# Mutating a minibinder against a Pseudoalteromonas Nudix hydrolase

The starting design is a helical minibinder of 81 residues that rests its second helix against a Nudix hydrolase domain-containing protein from Pseudoalteromonas.

Target: MKQLNTNPAEALPGSHFIRHAARAIVTKDQEILLLYTARYDDYTLPGGGVDEGENMEAALGRELLEETGAKSITQIKPYGIYEEFQRWHKPEFDNVHIISHCFIVEICGNFTAPQMEAYEQANGMRPVWVPIQDAIAHNRNTLANSDKKGQSVQRELTILENIAKDIMKLNLD

Starting design: RRPTPEDYAALEELARANRGSPALMPFLRATLNVPLSRMGISRRGFRGLDPDGLIDAFFDQVVTDESFDDLERDIREAAAQ

A model of the two together, with the target as the first chain:
């Protein structure tokens, strides 16, 4: 398991609770299966939270199939972990510590072309195959220039940069 | 200035007071699906929520990926419709 971010020590002071997420890396050639979210104007990895007592790979499979319309999962391989702290909005804790467990995943069956062509204004996420360098450039621009950016875009950008280097063997600069 | 827990509680109460708005519940449902993936929240407990349950889920889990100013603006706009 690779540590994907270099600064987990930017932990915010105070109390915290831990939240685990599982995130899927599905690639084909130099394209990667991502979710485009118009509300934040960014690309993110499919995935979601892990319930108490739930197997992490089972949680990943459930969320991936629901978000992307993939038919089934044939292989799952651990890749890396991204750790972050975000301010919590309720008084019980000062922060949430989000630990993203990233897995390389093979799927069986492709989602249909209509899903790849549809973009929506309804804040929903749309699964898309996108060249990874295009997604990286887009997320860099959103992070630097957009009033719409969510707090997650830095995480996703960092993960995508690692994937491009490690899995696709691209030189990023 | 940084929003306080009281700021979030007040916004939640505004949403609850306007749960009959034709635009607010669709906005919260659409917005909830996005942060579940982004914030590491499981979807299993959020299907079929009534308006009060949806408001509870949204404000319990969702707000941390949003700037407070953007969230307040969007909720007030949806509540007014």
């Amino acid at each position: 398991m690779k540590q994907l971010n270099t600064n987990p020590a930017e932990a915010l002071p105070g109390s915290h609770f831990i939240r685990h997420a599982a995130r899927a890396i599905v690639t084909k050639d130099q394209e990667i299966l991502l979710l485009y979210t118009a509300r934040y104007d960014d690309y993110t990895l499919p995935g979601g939270g892990v319930d108490e007592g739930e197997n992490m790979e089972a949680a990943l499979g459930r969320e991936l199939l629901e978000e992307t319309g993939a038919k089934s999962i044939t292989q799952i391989k651990p890749y890396g972990i991204y750790e972050e702290f975000q301010r919590w909005h309720k008084p019980e804790f000062d922060n949430v510590h989000i630990i993203s467990h990233c897995f390389i995943v093979e799927i069986c069956g492709n989602f249909t072309a209509p899903q790849m062509e549809a973009y929506e204004q309804a804040n929903g996420m749309r699964p898309v195959w996108v060249p990874i360098q295009d997604a990286i450039a887009h997320n860099r621009n959103t992070l630097a220039n957009s009033d719409k950016k969510g707090q997650s875009v830095q995480r996703e950008l960092t993960i995508l940069e690692n994937i491009a280097k490690d899995i696709m063997k691209l030189n990023l600069d | 200035r940084r929003p306080t827990p009281e700021d979030y509680a007040a916004l939640e109460e505004l949403a609850r007071a306007n749960r009959g708005s034709p635009a607010l519940m669709p906005f919260l449902r659409a917005t909830l699906n996005v942060p579940l993936s982004r914030m590491g929240i499981s979807r299993r407990g959020f299907r079929g929520l009534d308006p009060d349950g949806l408001i509870d889920a949204f404000f319990d889990q969702v707000v941390t990926d949003e700037s407070f100013d953007d969230l307040e603006r969007d909720i007030r706009e949806a509540a007014a419709q």

All structures and binding outcomes here come from computation, with nothing measured.

On binder helix 2, Val34 lies against target Thr37 and Tyr40, Ser37 hydrogen-bonds to target Glu67, and Arg38 forms a salt bridge with target Asp42. The following loop presents arginines to an acidic target patch of Asp51, Glu63, Glu66 and Glu67. Helix 3 meets target His89 and Lys90, while helix 4 offers acidic side chains to target Arg39.

## Trial 1: R38P, R43K

Together, R38P and R43K are expected to weaken binding. Binder Pro38 only leans on target Arg155, giving up arginine's salt bridge to target Asp42 and its backbone hydrogen bonds, and the pose shifts. Binder Lys43 still pairs with target Glu63 and Glu67, so the likelier cause is proline, which is uncharged and tends to distort helices.

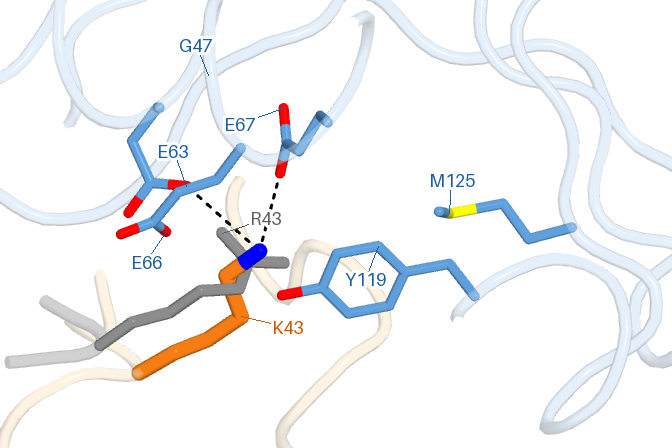
R43K near target Glu63, Glu66 and Glu67, with the old side chain gray, the new one orange and target residues blue. Dashes in these pictures mark polar contacts in a single prediction; the discussion ignores those that don't recur across predictions.

## Trial 2: F27V, R44M, D65N

The predicted verdict on F27V, R44M and D65N is a loss. The variant cannot be placed reliably, so its contacts are unknown. In the baseline, binder Arg44 pairs with target Asp51, and binder Asp65 hydrogen-bonds to target Gln151 and Ser152. Removing those charges may matter more than shrinking binder Phe27, which only grazes the target.

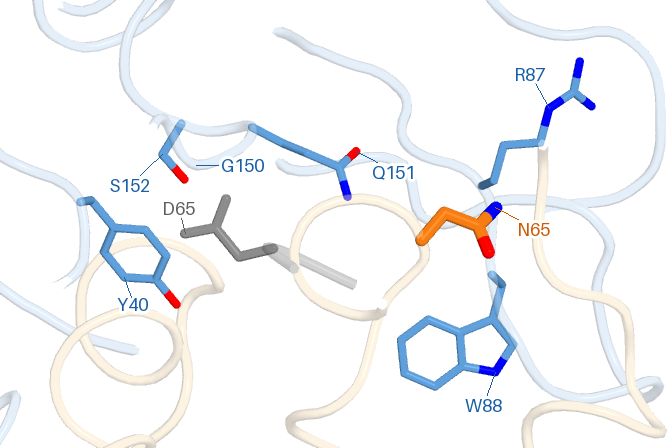
D65N, laid onto the baseline pose, near target Tyr40, Gln151 and Ser152.

## Trial 3: V34A, R43H

Swapped into the baseline, V34A and R43H leave predicted binding about the same and are not kept. Binder Ala34 touches target Met125 in place of Thr37 and Tyr40. Binder His43 loses arginine's salt bridges but hydrogen-bonds to target Glu63, suggesting that a polar contact can suffice here.

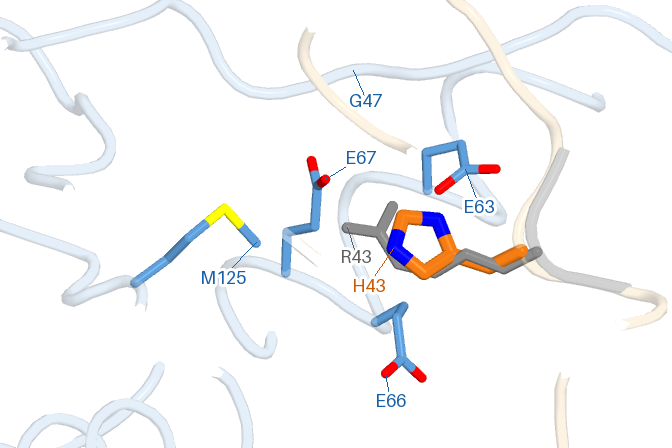
R43H beside target Glu63, Glu66 and Glu67.

## Trial 4: V34M, I41Q, R43K, D65H

As a result of V34M, I41Q, R43K and D65H, computed affinity decreases. Binder Met34 packs more widely, Gln41 adds a hydrogen bond to target Arg19, and Lys43 still pairs with the acidic patch. Binder His65, however, loses aspartate's hydrogen bonds to target Gln151 and Ser152. A carboxylate suits the backbone amides of such a stretch, so this loss may outweigh the additions.

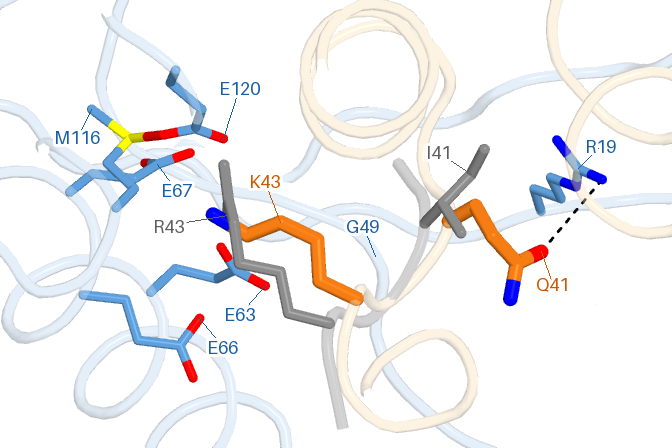
R43K and I41Q with target Arg19, Glu63, Glu66 and Glu67.

## Trial 5: R38Q, R44L

For modelled binding, R38Q with R44L is strongly detrimental. No trustworthy pose emerges to explain why. The replaced binder arginines pair with target Asp42 and Asp51 respectively, so lost charge complementarity is a reasonable inference.

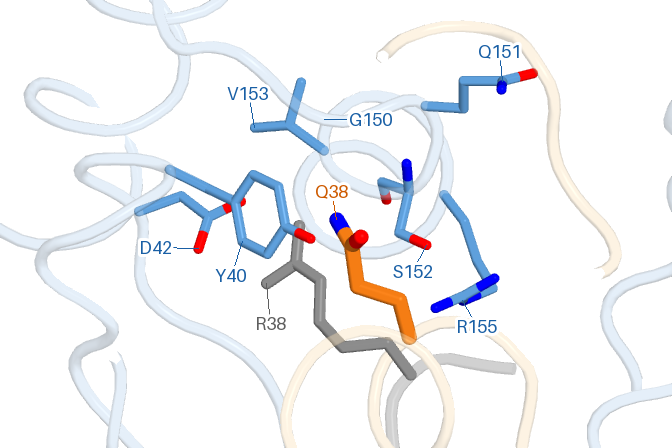
R38Q, superimposed on the baseline pose, near target Tyr40, Asp42 and Arg155.

## Trial 6: T31Q, P35D

T31Q and P35D are expected to improve binding, and both enter the baseline. Binder Thr31 and Pro35 make little or no contact. The longer Gln31 reaches target Arg39 and Tyr40 with hydrogen bonds, and binder Asp35 also bonds to that tyrosine. Removing proline may steady the helix too, though neither mutation is tested alone.

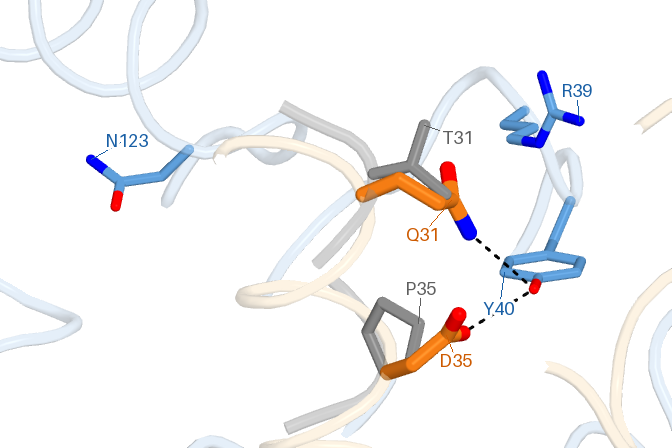
T31Q and P35D with target Arg39, Tyr40 and Asn123.

## Trial 7: P26Q, Q61F, D70E

For P26Q, Q61F and D70E, the computed verdict is a gain, and all are carried forward. Binder Phe61 lays its ring against target Trp88, which glutamine only brushes, while binder Gln26 and Glu70 remain peripheral. Binder Asp35 gains a salt bridge to target Arg39, although Gln31 lets go of target Tyr40. The aromatic packing and the new charge pair may both contribute.

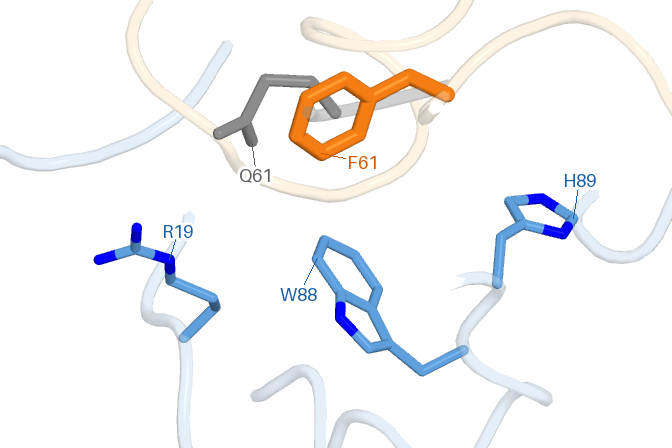
Q61F near target Arg19, Trp88 and His89.

## Trial 8: A30Y, Q31A, D35V

Introduced into the baseline, A30Y, Q31A and D35V severely impair predicted binding. Binder Tyr30 spreads over target Ala122, Asn123 and Gly124, but the nonpolar Ala31 and Val35 abandon the polar bonds to target Arg39 and Tyr40. That fits the gain when those bonds are introduced, although the bulky tyrosine may share the blame.

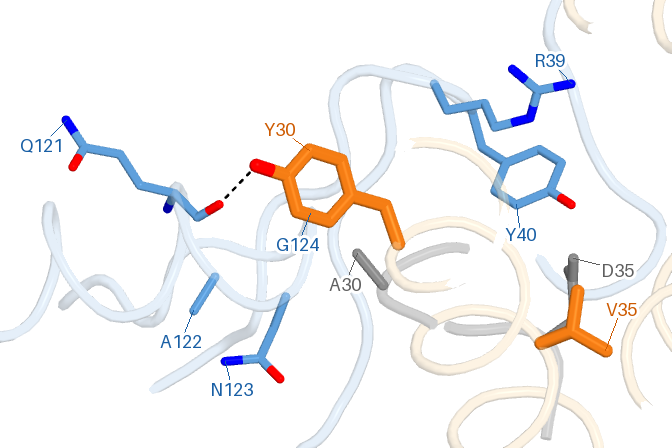
A30Y and D35V with target Arg39, Tyr40 and Gln121 through Gly124.

## Trial 9: A30G, R47F, F61Y, L71G

With A30G, R47F, F61Y and L71G, modelled affinity falls sharply. Binder Phe47 cannot keep the salt bridge to target Glu66, Tyr61 comes away from target Trp88, and Gly30 hardly reaches target Asn123. Binder Gly71 loses only a faint contact, but both glycines sit in helices and may loosen the fold.

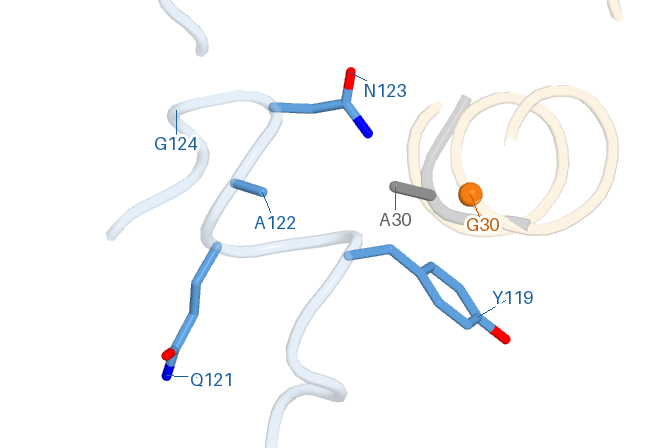
A30G beside target Ala122, Asn123 and Gly124.

## Trial 10: V34I, S37R, M39Q, D60E

For predicted binding, V34I, S37R, M39Q and D60E are beneficial, and they join the baseline. Binder Arg37 turns serine's hydrogen bond with target Glu67 into a salt bridge and adds hydrogen bonds to target Thr44 and the Leu45 backbone. Its long, donor-rich side chain seems to suit this pocket despite the nearby positive charge of target Arg23.

Binder Ile34 keeps valine's contacts, Glu60 retains the bridge to target Lys90, and Gln39 gives up methionine's packing against target Trp88. Binder Arg37 is the most plausible contributor, but the trial does not isolate it.

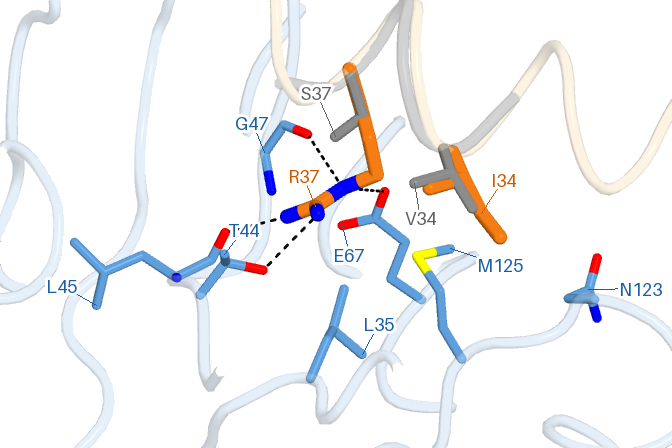
S37R and V34I with target Thr44, Leu45, Gly47, Glu67 and Met125.

## Trial 11: G40R, E70Y

G40R and E70Y are expected to weaken binding greatly. Binder Arg40 pushes in beside target Arg23 and Leu45 through Gly49, while Tyr70 trades target Arg39 for Tyr40 and Lys148. The binder shifts, and its Ile34 leaves target Thr37 and Tyr40. The new arginine probably crowds a pocket that binder Arg37 already fills.

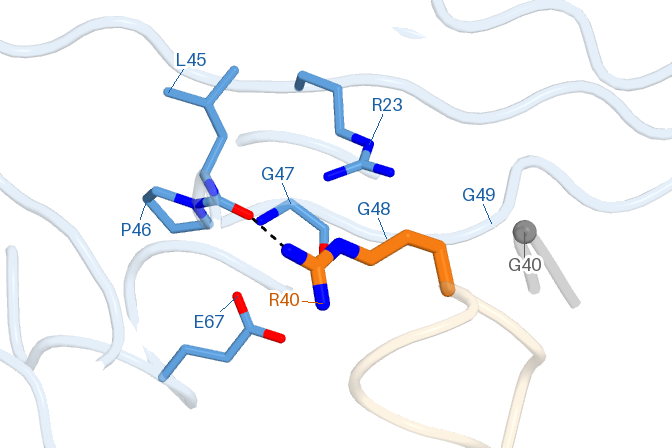
G40R among target Arg23, Leu45 through Gly49, and Glu67.

## Trial 12: R44H, E60N

R44H with E60N comes out as a predicted loss. Binder His44 drops the salt bridges to target Asp51 and Glu54, and binder Asn60 drops the bridge to target Lys90. Both replacements are shorter and largely uncharged, which likely explains why they merely skim the surface.

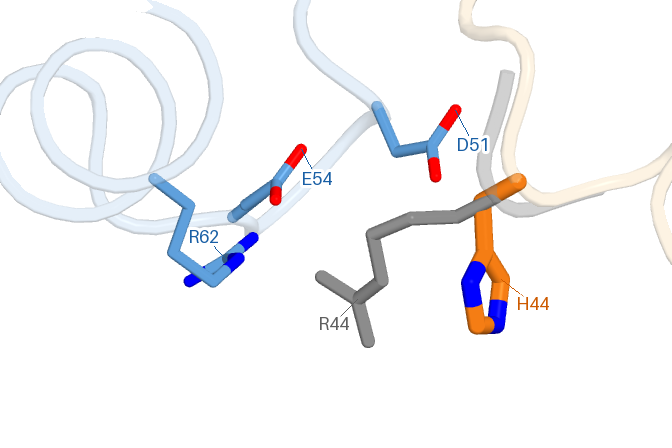
R44H near target Asp51, Glu54 and Arg62.

## Trial 13: D35E, R37S, R38K, E70D

Placed in the baseline, D35E, R37S, R38K and E70D greatly impair computed binding. Binder Ser37 loses arginine's bonds to target Thr44, Leu45, Gly47 and Glu67. The other mutations conserve charge, yet binder Glu35 and Asp70 slip from target Arg39, and Lys38 keeps target Asp42 but loses the backbone bond to target Ser152. The vacated pocket and altered side-chain reach may both matter.

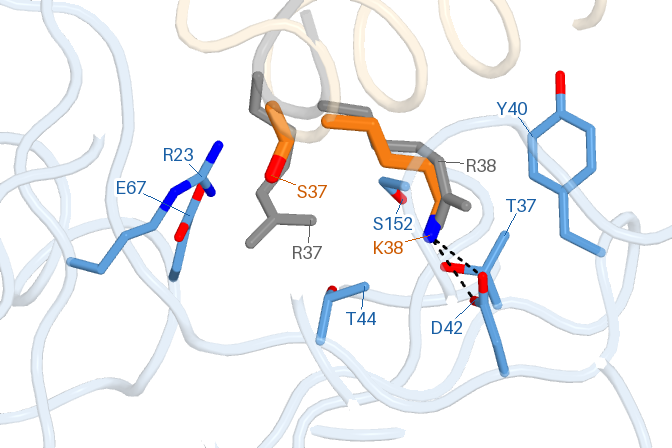
R37S and R38K with target Arg23, Asp42, Thr44 and Glu67.

## Trial 14: A30Y, Q31D, R37W

As a result of A30Y, Q31D and R37W, predicted affinity drops steeply. Binder Trp37 packs broadly in the pocket but cannot form a salt bridge with target Glu67. Binder Asp31 pairs with target Arg39 while binder Asp35 loses that pairing, suggesting competition. Binder Tyr30 adds contacts around target Gln121, apparently without compensating.

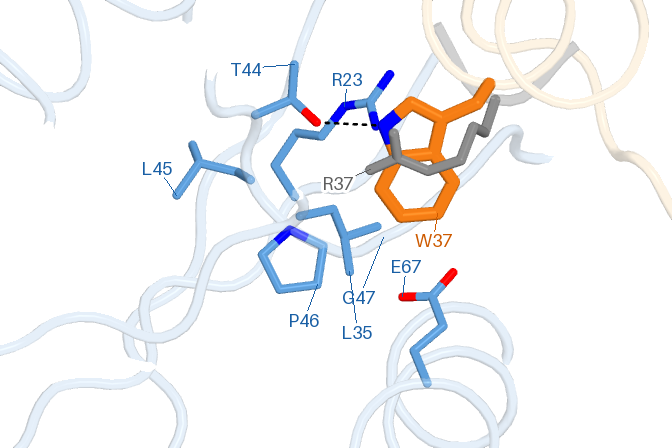
R37W among target Leu35, Thr44, Pro46, Gly47 and Glu67.

## Trial 15: Q31D, Q39L, S42Y

For modelled binding, Q31D, Q39L and S42Y are highly detrimental. Binder Asp31 again pairs with target Arg39, and Leu39 settles against target Ile98. Binder Tyr42 loses serine's close fit against target Gly49 and its hydrogen bond to target Asp51. Binder Arg37 and Arg38 also lose backbone hydrogen bonds, so the large ring may unseat this stretch.

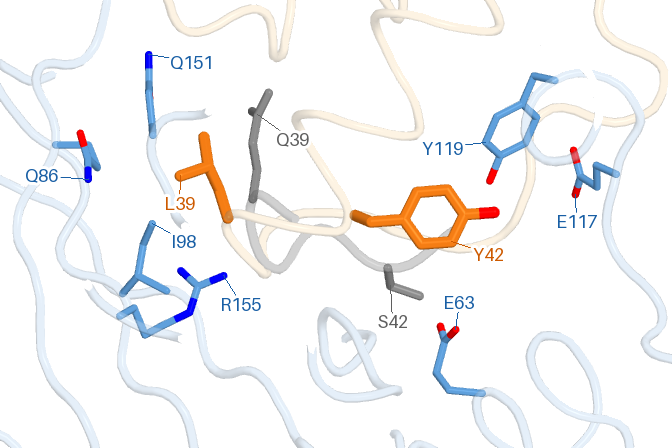
S42Y and Q39L with target Glu63, Gln86, Ile98 and Tyr119.

## The final design

The best design overall comes from trial 10 and carries P26Q, T31Q, V34I, P35D, S37R, M39Q, D60E, Q61F and D70E. Its predicted binding is far better than the starting design's, and its interface is modelled with confidence.

Final design: RRPTPEDYAALEELARANRGSPALMQFLRAQLNIDLRRQGISRRGFRGLDPDGLIDAFFEFVVTDESFDELERDIREAAAQ

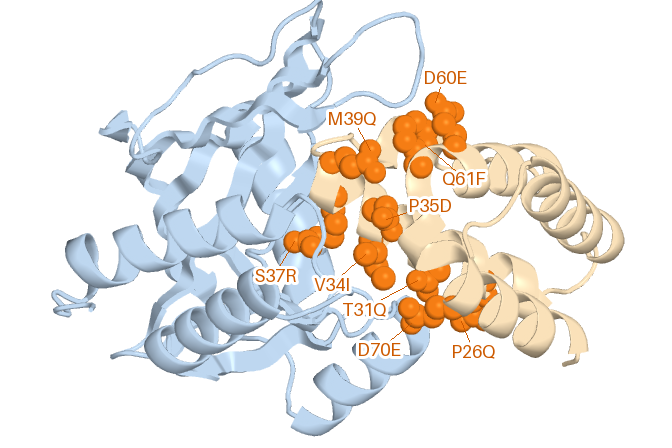
The final complex, with the target pale blue, the binder pale orange and side chains that differ from the start as orange spheres.

## What this target wants

The predictions favor an interface carried by binder helix 2, though every positional preference is inferred from grouped mutations. Binder Gln31 and Asp35 supply polar partners for target Arg39 and Tyr40, beside a hydrophobic residue at binder position 34. Arginines at binder positions 37 and 38 provide the reach and charge to meet target Glu67 and Asp42.

In the binder's next loop, the predictions favor glycine at 40, a small polar side chain at 42 and arginine at 44, while position 43 appears more tolerant. Further along the binder, they favor an acid at 60 for target Lys90, phenylalanine at 61 near target Trp88 and His89, and keeping Asp65.

The computed losses argue against new proline or glycine in the helices, bulk at binder positions 40 and 42, and neutralizing the charges at 35, 37, 38, 44 or 60. Extra packing is a poor guide by itself, since several variants add it while giving up polar bonds and are predicted to bind worse.